The starting design was a nanobody modelled against the large ribosomal subunit protein uL14 of Geobacillus kaustophilus, with its CDR loops lying across the target's β-strands. All structures and outcomes here are computational predictions, untested by experiment.

Target sequence: MIQQESRLKVADNSGAREVLVIKVLGGSGRRYANIGDVVVATVKDATPGGVVKKGQVVKAVVVRTKRGVRRPDGSYIRFDENACVIIRDDKSPRGTRIFGPVARELRDKDFMKIISLAPEVI

Starting design: QLQLVESGGGLVQAGGSMRLSCAASGTISDYIMGWHRQAPGKQRELVAKIYDHVTIYDDSVKGRFTISRDNTKNTVYLQMNSLKVEDTAVYYCAAISLENPGHEYWGQGTQVTVSS

Modelled complex:
């Protein structure tokens, strides 16, 4: 489960490769994050010269989880990694490219720019 | 507007200890508080961060430095033990808003010089 101190891969070209979760946003006492939830995190690994730097504090939205989500038709979608996209306050990505698939549940959470840039929405 | 003032820096021999303090002008409980340092000719780098029960340290200081805070005094501390010459830098206190992480507040810095 994704919580404080969880590590997430970064699925964009912002320069960050991995982040460490500091806080799961979404209300008092919120402990766990899944697809479409926003976290505040610190960048643990980054490419030199990227938009974000190692040690920087960022907001990120969860786009893939190993735990997955159950859909209303009874189907279940899981991914092979826990991944996020670094975002601005308006929910737009900081990078210009999204790598790999994202869950369609992001559309319901108004992450429309991420949806439009993703190579695949599942 | 949160204002931060560092103190406690100075000259110390290698192997020694020093404690830095950062006094904030307001409540710090809702901020990610941290220490950064900048050595001459180098980029500023993270030393440590604290929020709630989460502490994050740069690998170069793990086991030697301890970040802590006292919310009743609006003060953050950095206990530095087993100091090395390469720890010589200006140390800056920082506060980062959880709601708006792009909004950062910085102190003026305090010089730490470690002599051999």
């Amino acid at each position: 489960m994704i919580q404080q101190e969880s590590r997430l891969k970064v699925a964009d070209n912002s320069g960050a490769r991995e982040v460490l979760v500091i806080k799961v946003l979404g209300g008092s006492g919120r402990r766990y994050a899944n697809i479409g939830d926003v976290v505040v995190a610190t960048v643990k690994d980054a490419t030199p010269g990227g938009v974000v730097k190692k040690g920087q504090v960022v907001k990120a939205v969860v786009v893939r989880t190993k735990r997955g989500v159950r859909r209303p038709d009874g189907s279940y979608i899981r991914f092979d990694e826990n991944a996020c996209v670094i975002i601005r306050d308006d929910k737009s990505p900081r990078g210009t490219r999204i790598f790999g698939p994202v869950a369609r549940e992001l559309r319901d959470k108004d992450f429309m720019k991420i949806i439009s840039l993703a190579p695949e929405v599942i | 507007q949160l204002q931060l003032v560092e103190s406690g820096g100075g000259l110390v021999q290698a192997g020694g200890s020093m404690r830095l303090s950062c006094a904030a002008s307001g409540t710090i409980s809702d901020y990610i508080m941290g220490w950064h340092r900048q050595a001459p000719g180098k980029q500023r780098e993270l030393v440590a961060k604290i929020y709630d029960h989460v502490t994050i340290y740069d690998d170069s200081v793990k086991g030697r430095f301890t970040i802590s805070r006292d919310n009743t005094k609006n003060t953050v501390y950095l206990q530095m033990n087993s100091l090395k010459v390469e720890d010589t830098a200006v140390y800056y206190c920082a506060a980062i808003s959880l709601e708006n992480p792009g909004h950062e507040y910085w102190g003026q810095g305090t010089q730490v010089t470690v002599s051999s």

Numbering runs sequentially along each chain, without an antibody scheme. The binder's Ile32, Tyr51, Ile56, Ile96, Leu98 and Pro101 covered a largely hydrophobic patch around target Ile22, Val40 and Val57. At its edges, binder Lys49 hydrogen-bonded to the backbone of target Gly55, binder His53 to target Gln4, and the backbone of binder Glu99 to target Lys59. All mutations were in the binder, and each variant was compared with the parent sequence, the best design up to that point.

The first variant was p.Ser29Ile + p.Ile32Val + p.Pro101Val. Ser29 had no steady contact, Ile32 lay against target Ile22 and Val57, and Pro101 against target Val57 and Lys59. Predicted binding was weaker. Val101 added target Val58, but binder Ile56 lost target Leu20 and Ile22, and binder Lys49 left target Val57. Looser CDR2 packing may have outweighed the gain, though no single mutation could be blamed.

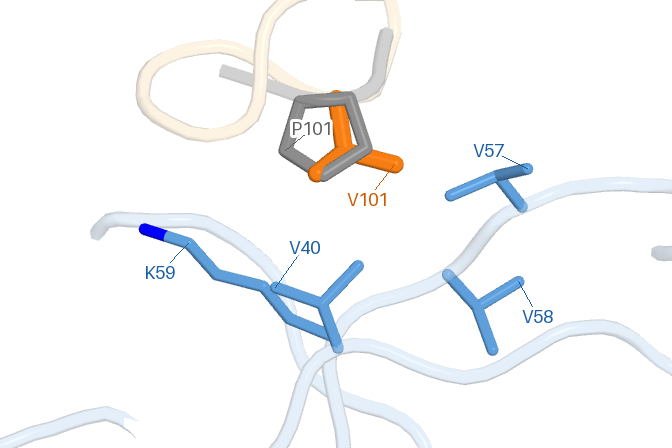
The p.Pro101Val site, with the old side chain in gray, the new one in orange, and target Val40, Val57, Val58 and Lys59 in blue. Each close-up shows one of several predicted models, with close polar atoms joined by dashes; some don't hold up in repeat predictions, and the text doesn't count them.

The mutation p.Tyr51Phe removed the hydroxyl from a CDR2 ring resting on target Ile22 and Lys23. The rank was essentially unchanged, and the parent sequence stayed. Phe51 kept both contacts, suggesting that the ring mattered more than its hydroxyl.

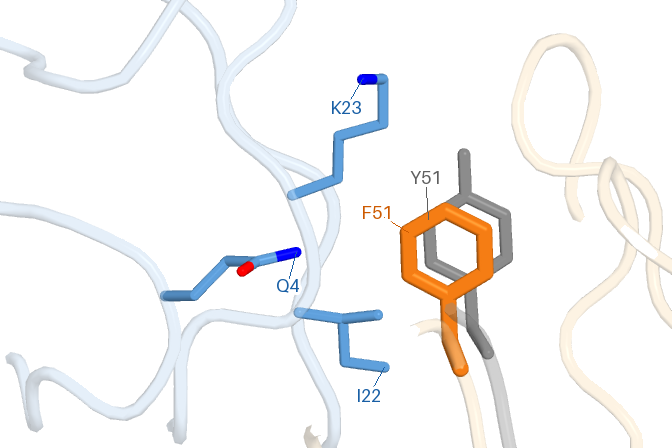
The p.Tyr51Phe site beside target Gln4, Ile22 and Lys23.

Next door, p.Asp52Glu lengthened an acidic side chain that only grazed target Gln4. This variant ranked higher and became the parent sequence. Glu52 hydrogen-bonded to that glutamine, and turning a marginal contact into a defined polar one probably accounted for the gain.

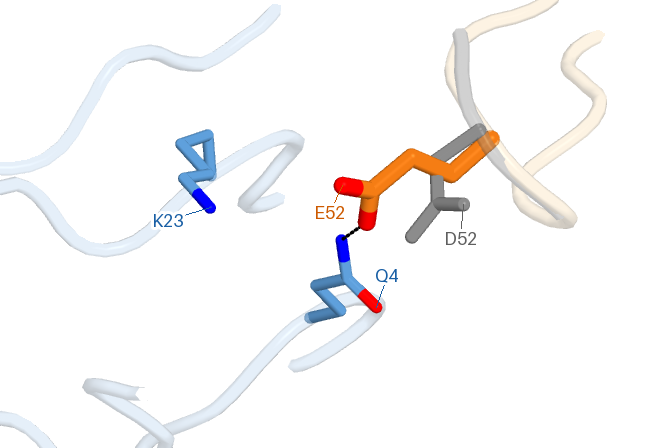
The p.Asp52Glu site with target Gln4 and Lys23.

In p.Ile32Val + p.Tyr51Phe + p.Ile56Val + p.His103Glu, the first three original residues all touched target Ile22, while His103 had no lasting partner. Predicted binding stayed about level, and the variant was not kept. Val32 and Phe51 preserved their positions' contacts, whereas Val56 only skimmed target Leu20, Thr42 and Lys44. Binder Lys49 shifted its packing from target Val57 to Thr42, perhaps compensating.

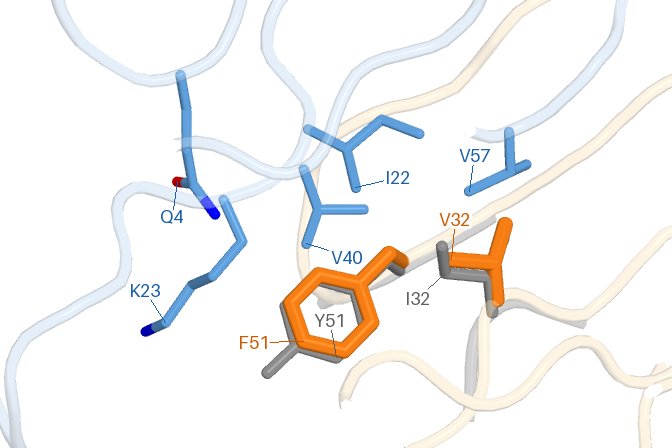
The p.Tyr51Phe and p.Ile32Val sites near target Ile22, Lys23 and Val57.

The variant p.Ser29Ile + p.Ile32Val + p.Asn100Glu + p.Gly102Glu altered CDR1 and CDR3. Ile32 sat on target Ile22 and Val57, Asn100 brushed target Asp89, and Ser29 and Gly102 had no steady contacts. It ranked lower. Val32 lost target Val57, and both new glutamates lay near target Asp89. Charge repulsion and thinner packing may have outweighed a new salt bridge from Glu102 to target Arg94.

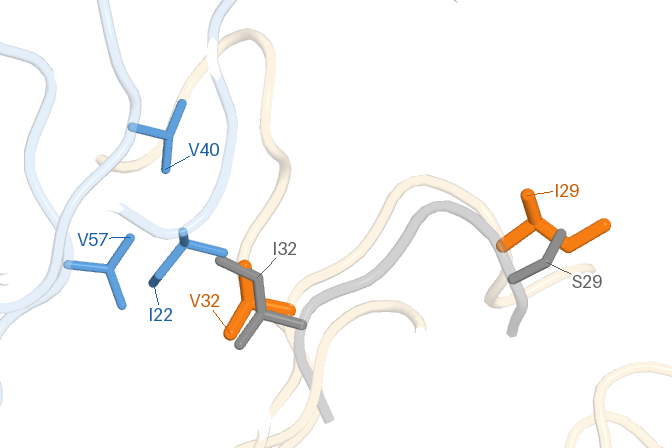
The p.Ile32Val and p.Ser29Ile sites with target Ile22, Val40 and Val57.

With p.Val54His, an imidazole replaced a small CDR2 side chain nestled against target Gln4 and Glu5. Predicted binding was much weaker. His54 hydrogen-bonded to target Gln4 but left Glu5, and binder Lys49 lost its hydrogen bonds to target Thr42 and Gly55. Binder Ile32 also came off target Val57, so the larger ring probably disturbed the fit well beyond its own site.

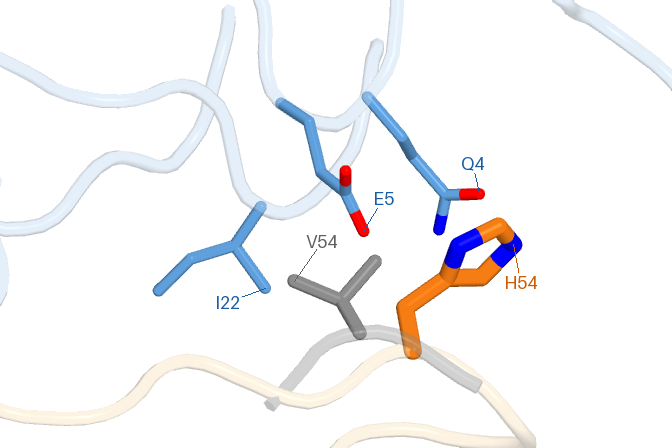
The p.Val54His site facing target Gln4, Glu5 and Ile22.

Next came p.Tyr51Phe + p.Pro101Val + p.Gly102Glu. Tyr51 had touched target Ile22 and Lys23, Pro101 target Val57 and Lys59, and Gly102 nothing consistently. Predicted binding was stronger, and all three mutations entered the parent sequence. Phe51 held the same contacts, Val101 extended to target Val40 and Val58, and Glu102 formed a salt bridge with target Arg94. Since p.Tyr51Phe alone had been neutral earlier, broader packing and charge pairing in CDR3 were the likelier causes, though their shares could not be separated.

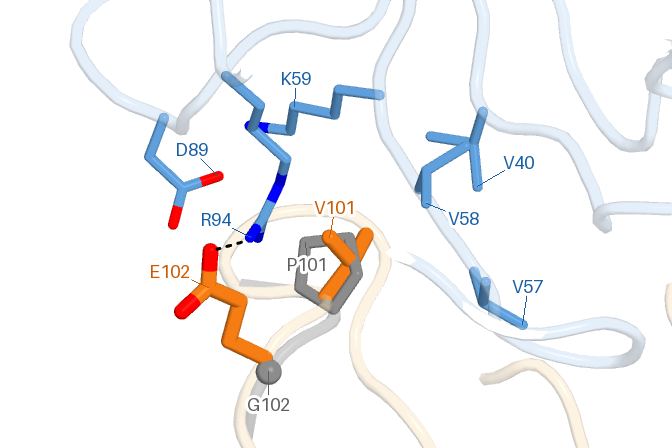
The p.Pro101Val and p.Gly102Glu sites among target Val40, Val57, Val58, Lys59, Asp89 and Arg94.

The variant p.Phe51Tyr + p.Leu98Val + p.Asn100Glu + p.His103Ile changed the ring on target Ile22 and Lys23 and the leucine on target Lys23 and Val40. Asn100 scarcely reached target Asp89, and His103 was unengaged. It ranked alongside the parent sequence, which was retained. Tyr51 gained a hydrogen bond to target Lys23, while Val98 lost target Val40. Salt bridges from binder Glu52 to target Lys23 and binder Glu102 to target Arg94 also disappeared, so gains and losses plausibly cancelled.

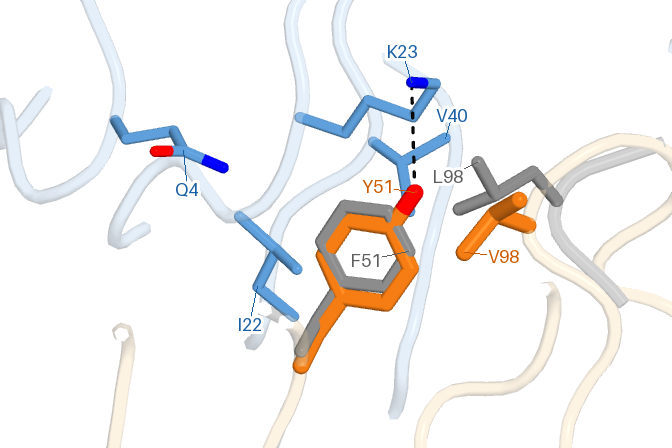
The p.Phe51Tyr and p.Leu98Val sites around target Ile22, Lys23 and Val40.

In p.Ile32Val + p.Leu98Val + p.Glu99Gln + p.Glu104Thr, two hydrophobic residues were trimmed and two negative charges removed. Ile32 had contacted target Ile22 and Val57, Leu98 target Lys23 and Val40, and the Glu99 backbone target Lys59; Glu104 had no regular partner. The variant ranked higher and was adopted as the parent sequence. All those contacts survived, the backbone of binder Val101 gained a hydrogen bond to target Asp89, and binder Lys49 gained one to target Thr42. The salt bridges of binder Glu52 and Glu102 were lost. Smaller side chains may have let the loops settle better, but no mutation was tested alone.

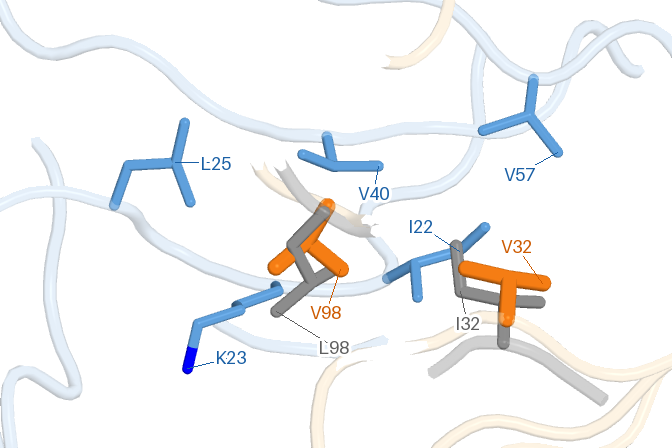
The p.Leu98Val and p.Ile32Val sites over target Ile22, Lys23, Val40 and Val57.

Then p.Lys49Tyr + p.His53Asn + p.Val101Tyr was tried. Lys49 had bonded to target Thr42 and Gly55, His53 to target Gln4, and Val101 had covered target Val40 and Val57 through Lys59. Predicted binding became far weaker. The pose shifted, with Tyr101 leaving target Val40 and Val57 for the loop around target Arg88. Asn53 had no stable contact, and binder Glu52 lost its bond to target Gln4. The new rings probably could not be accommodated in the earlier pose.

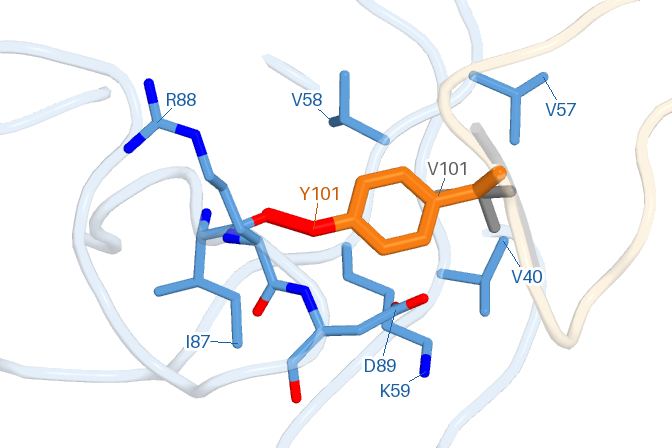
The p.Val101Tyr site with target Val40, Val57, Val58, Lys59, Arg88 and Asp89.

The variant p.Ile56Tyr + p.Val98Trp + p.Gln99Arg + p.Glu102Tyr enlarged four side chains. Ile56 had met target Ile22 and Thr42, Val98 target Lys23 and Val40, Gln99 target Lys59, and Glu102 target Arg88 and Asp89. It ranked far lower. Tyr56 lost target Ile22, Trp98 lost target Val40, and Arg99 lacked the backbone bond to target Lys59. Tyr102 found new partners, including target Val58 and Arg94, but the combined bulk apparently pried the binder from the hydrophobic patch.

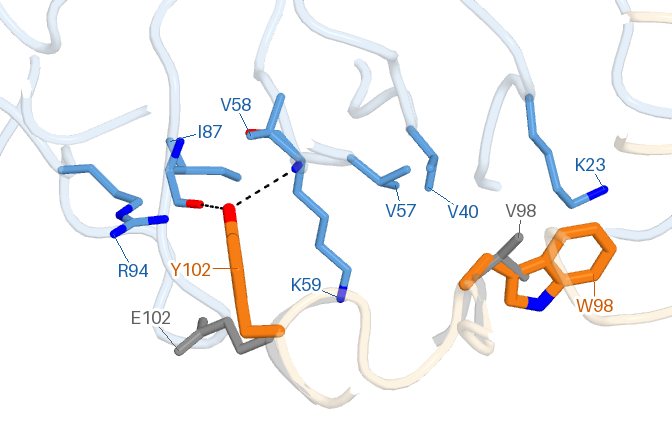
The p.Glu102Tyr and p.Val98Trp sites with target Lys23, Val40, Val58, Lys59, Ile87 and Arg94.

In p.Ser29Ile + p.Glu52Asp + p.Asn100Ser, the serine had no steady contact, the glutamate bonded to target Gln4, and the asparagine grazed target Asp89. Weaker predicted binding followed. Asp52 kept its bond and Ser100 made one to target Asp89, but binder Val98 lost target Val40 and binder Glu102 lost target Arg88. That packing may have been worth more than the added hydrogen bond.

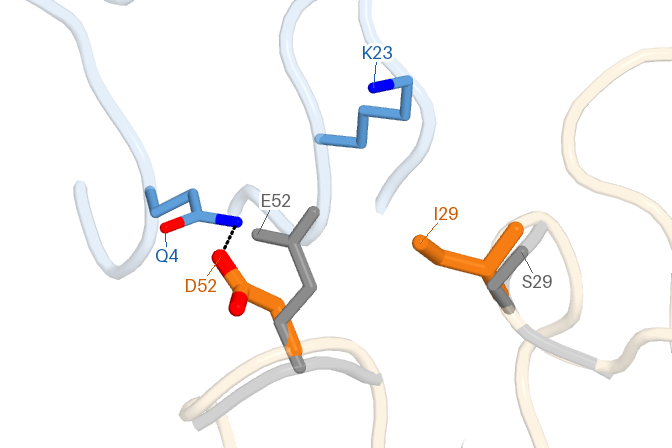
The p.Glu52Asp and p.Ser29Ile sites with target Gln4 and Lys23.

On its own, p.Glu52Asp shortened the side chain bonded to target Gln4. The rank hardly moved, and Glu52 stayed. Asp52 made the same hydrogen bond, suggesting that in this background either acid could reach. The preceding variant's drop therefore more likely involved its other mutations.

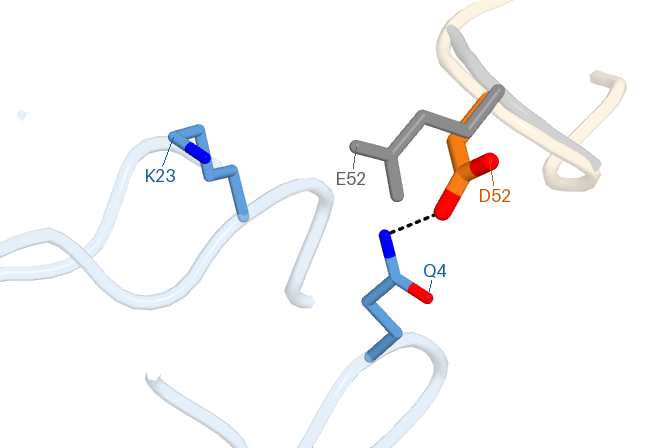
The p.Glu52Asp site next to target Gln4 and Lys23.

The mutation p.Val101Asp replaced a residue that lay on target Val40, Val57, Val58 and Lys59 and bonded through its backbone to target Asp89. Predicted binding was far weaker. No reliable pose emerged, so new contacts could not be assigned. A carboxylate would probably be costly to bury among valines, especially near another acid.

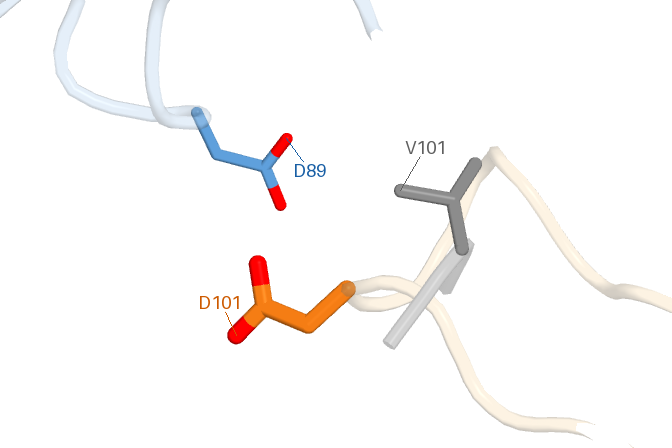
The p.Val101Asp site and target Asp89, with the old binder laid onto the new pose.

With p.Val98Tyr, an aromatic ring took the CDR3 position against target Lys23 and Val40. The variant ranked much lower. Tyr98 kept both partners and added target Ile22, but binder Phe51 lost target Lys23, and binder Lys49 no longer lay against target Thr42 and Val57. The ring seemed to win its space at the expense of other interface residues.

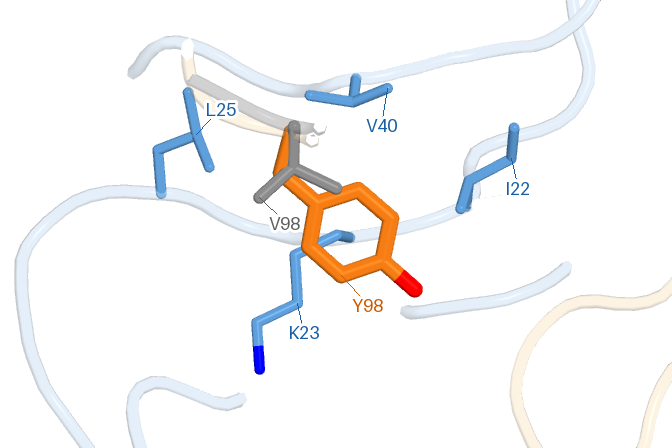
The p.Val98Tyr site against target Ile22, Lys23, Leu25 and Val40.

The variant p.Val98Leu + p.Gln99Tyr + p.Glu102Ile changed that same valine, the glutamine whose backbone bonded to target Lys59, and the glutamate engaging target Arg88 and Asp89. Predicted binding weakened. Leu98 retained the valine's contacts, but Tyr99 only brushed target Leu25 and Lys59, Ile102 had no steady partner, and binder Val101 lost its bond to target Asp89. The loss of CDR3's backbone hydrogen bonds was the likely cost.

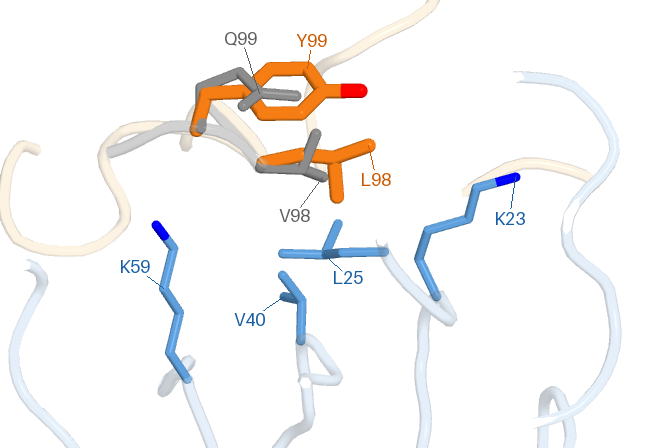
The p.Val98Leu and p.Gln99Tyr sites near target Lys23, Leu25, Val40 and Lys59.

The single mutation p.Glu102Trp replaced a residue that leaned on target Arg88 and, despite their like charges, shared backbone-mediated hydrogen bonds with target Asp89. It ranked far below the parent sequence. Trp102 lay against target Val58, Ile86, Arg88 and Arg94, but those hydrogen bonds were gone, and binder Val98 left target Lys23 and Val40. Accommodating the indole probably displaced CDR3.

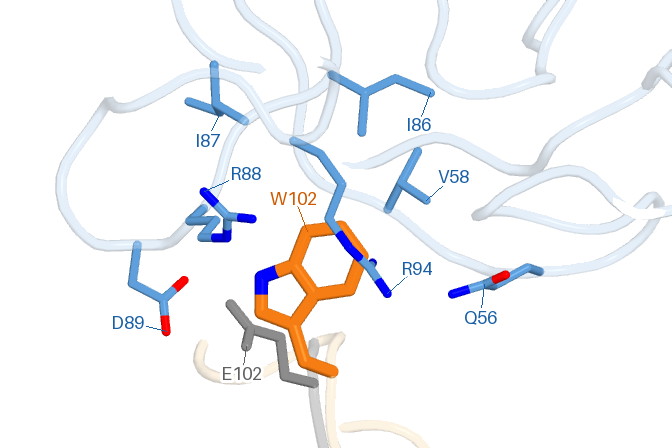
The p.Glu102Trp site among target Val58, Ile86, Arg88, Asp89 and Arg94.

In p.Val32Leu + p.Phe51Tyr + p.Glu52Asp, the valine had touched target Ile22 and Val57, the ring target Ile22 and Lys23, and the acid target Gln4. Predicted binding was much weaker. Each replacement kept those partners, so the local contacts did not explain the result. Elsewhere, binder Lys49, Val98 and Val101 lost target Val57, Val40 and Asp89, respectively. Because the exchanges at positions 51 and 52 had each been neutral alone, leucine's different branching was the leading suspect, though it was not isolated.

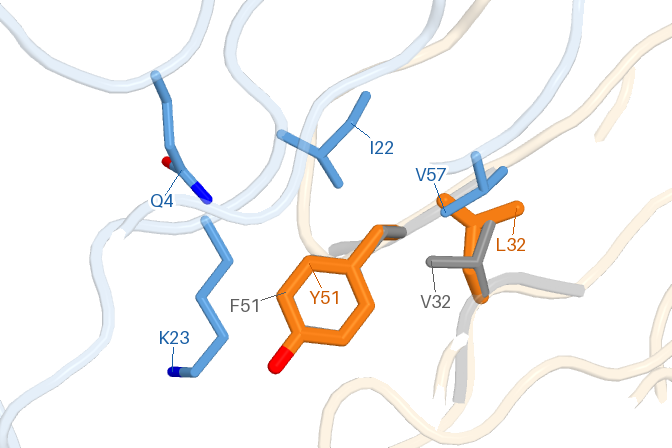
The p.Phe51Tyr and p.Val32Leu sites with target Gln4, Ile22, Lys23 and Val57.

The best design overall carried p.Ile32Val + p.Tyr51Phe + p.Asp52Glu + p.Leu98Val + p.Glu99Gln + p.Pro101Val + p.Gly102Glu + p.Glu104Thr. It ranked far higher than the starting design, and its interface was predicted with confidence.

Final design: QLQLVESGGGLVQAGGSMRLSCAASGTISDYVMGWHRQAPGKQRELVAKIFEHVTIYDDSVKGRFTISRDNTKNTVYLQMNSLKVEDTAVYYCAAISVQNVEHTYWGQGTQVTVSS

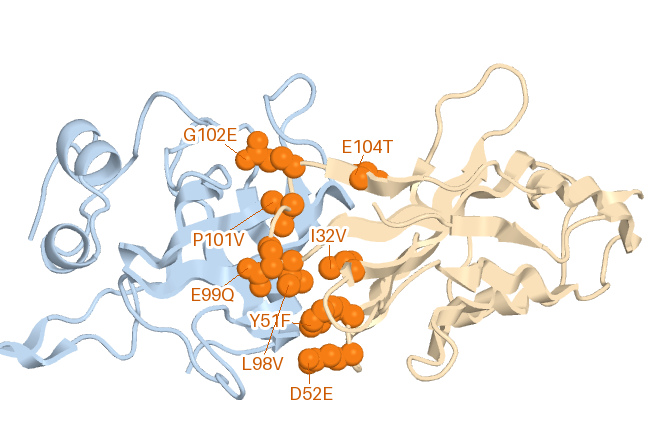
The whole final complex, with the target in pale blue, the binder in pale orange, and side chains that differ from the start as orange spheres.

Against this target, the predictions favored compact hydrophobic side chains over target Ile22, Val40 and Val57. The best design had valine at binder positions 32, 98 and 101, supported by Ile56, Ile96 and a ring at 51, where Phe and Tyr performed similarly. Around that core, they favored a small residue at binder position 54, an acid at 52 able to join His53 in bonding to target Gln4, and binder Lys49 reaching target Thr42 and Gly55. CDR3 fared best with Glu102 and with backbone hydrogen bonds to target Lys59 and Asp89, while salt bridges appeared dispensable.

The clearest things to avoid in the binder were histidine at 54, a large aromatic at 98 or 102, and aspartate at 101. Ile29, Leu32 and Tyr101 appeared only in lower-ranked variants, though always alongside other mutations. Extra contacts generally did not strengthen predicted binding when they came at the cost of the central packing.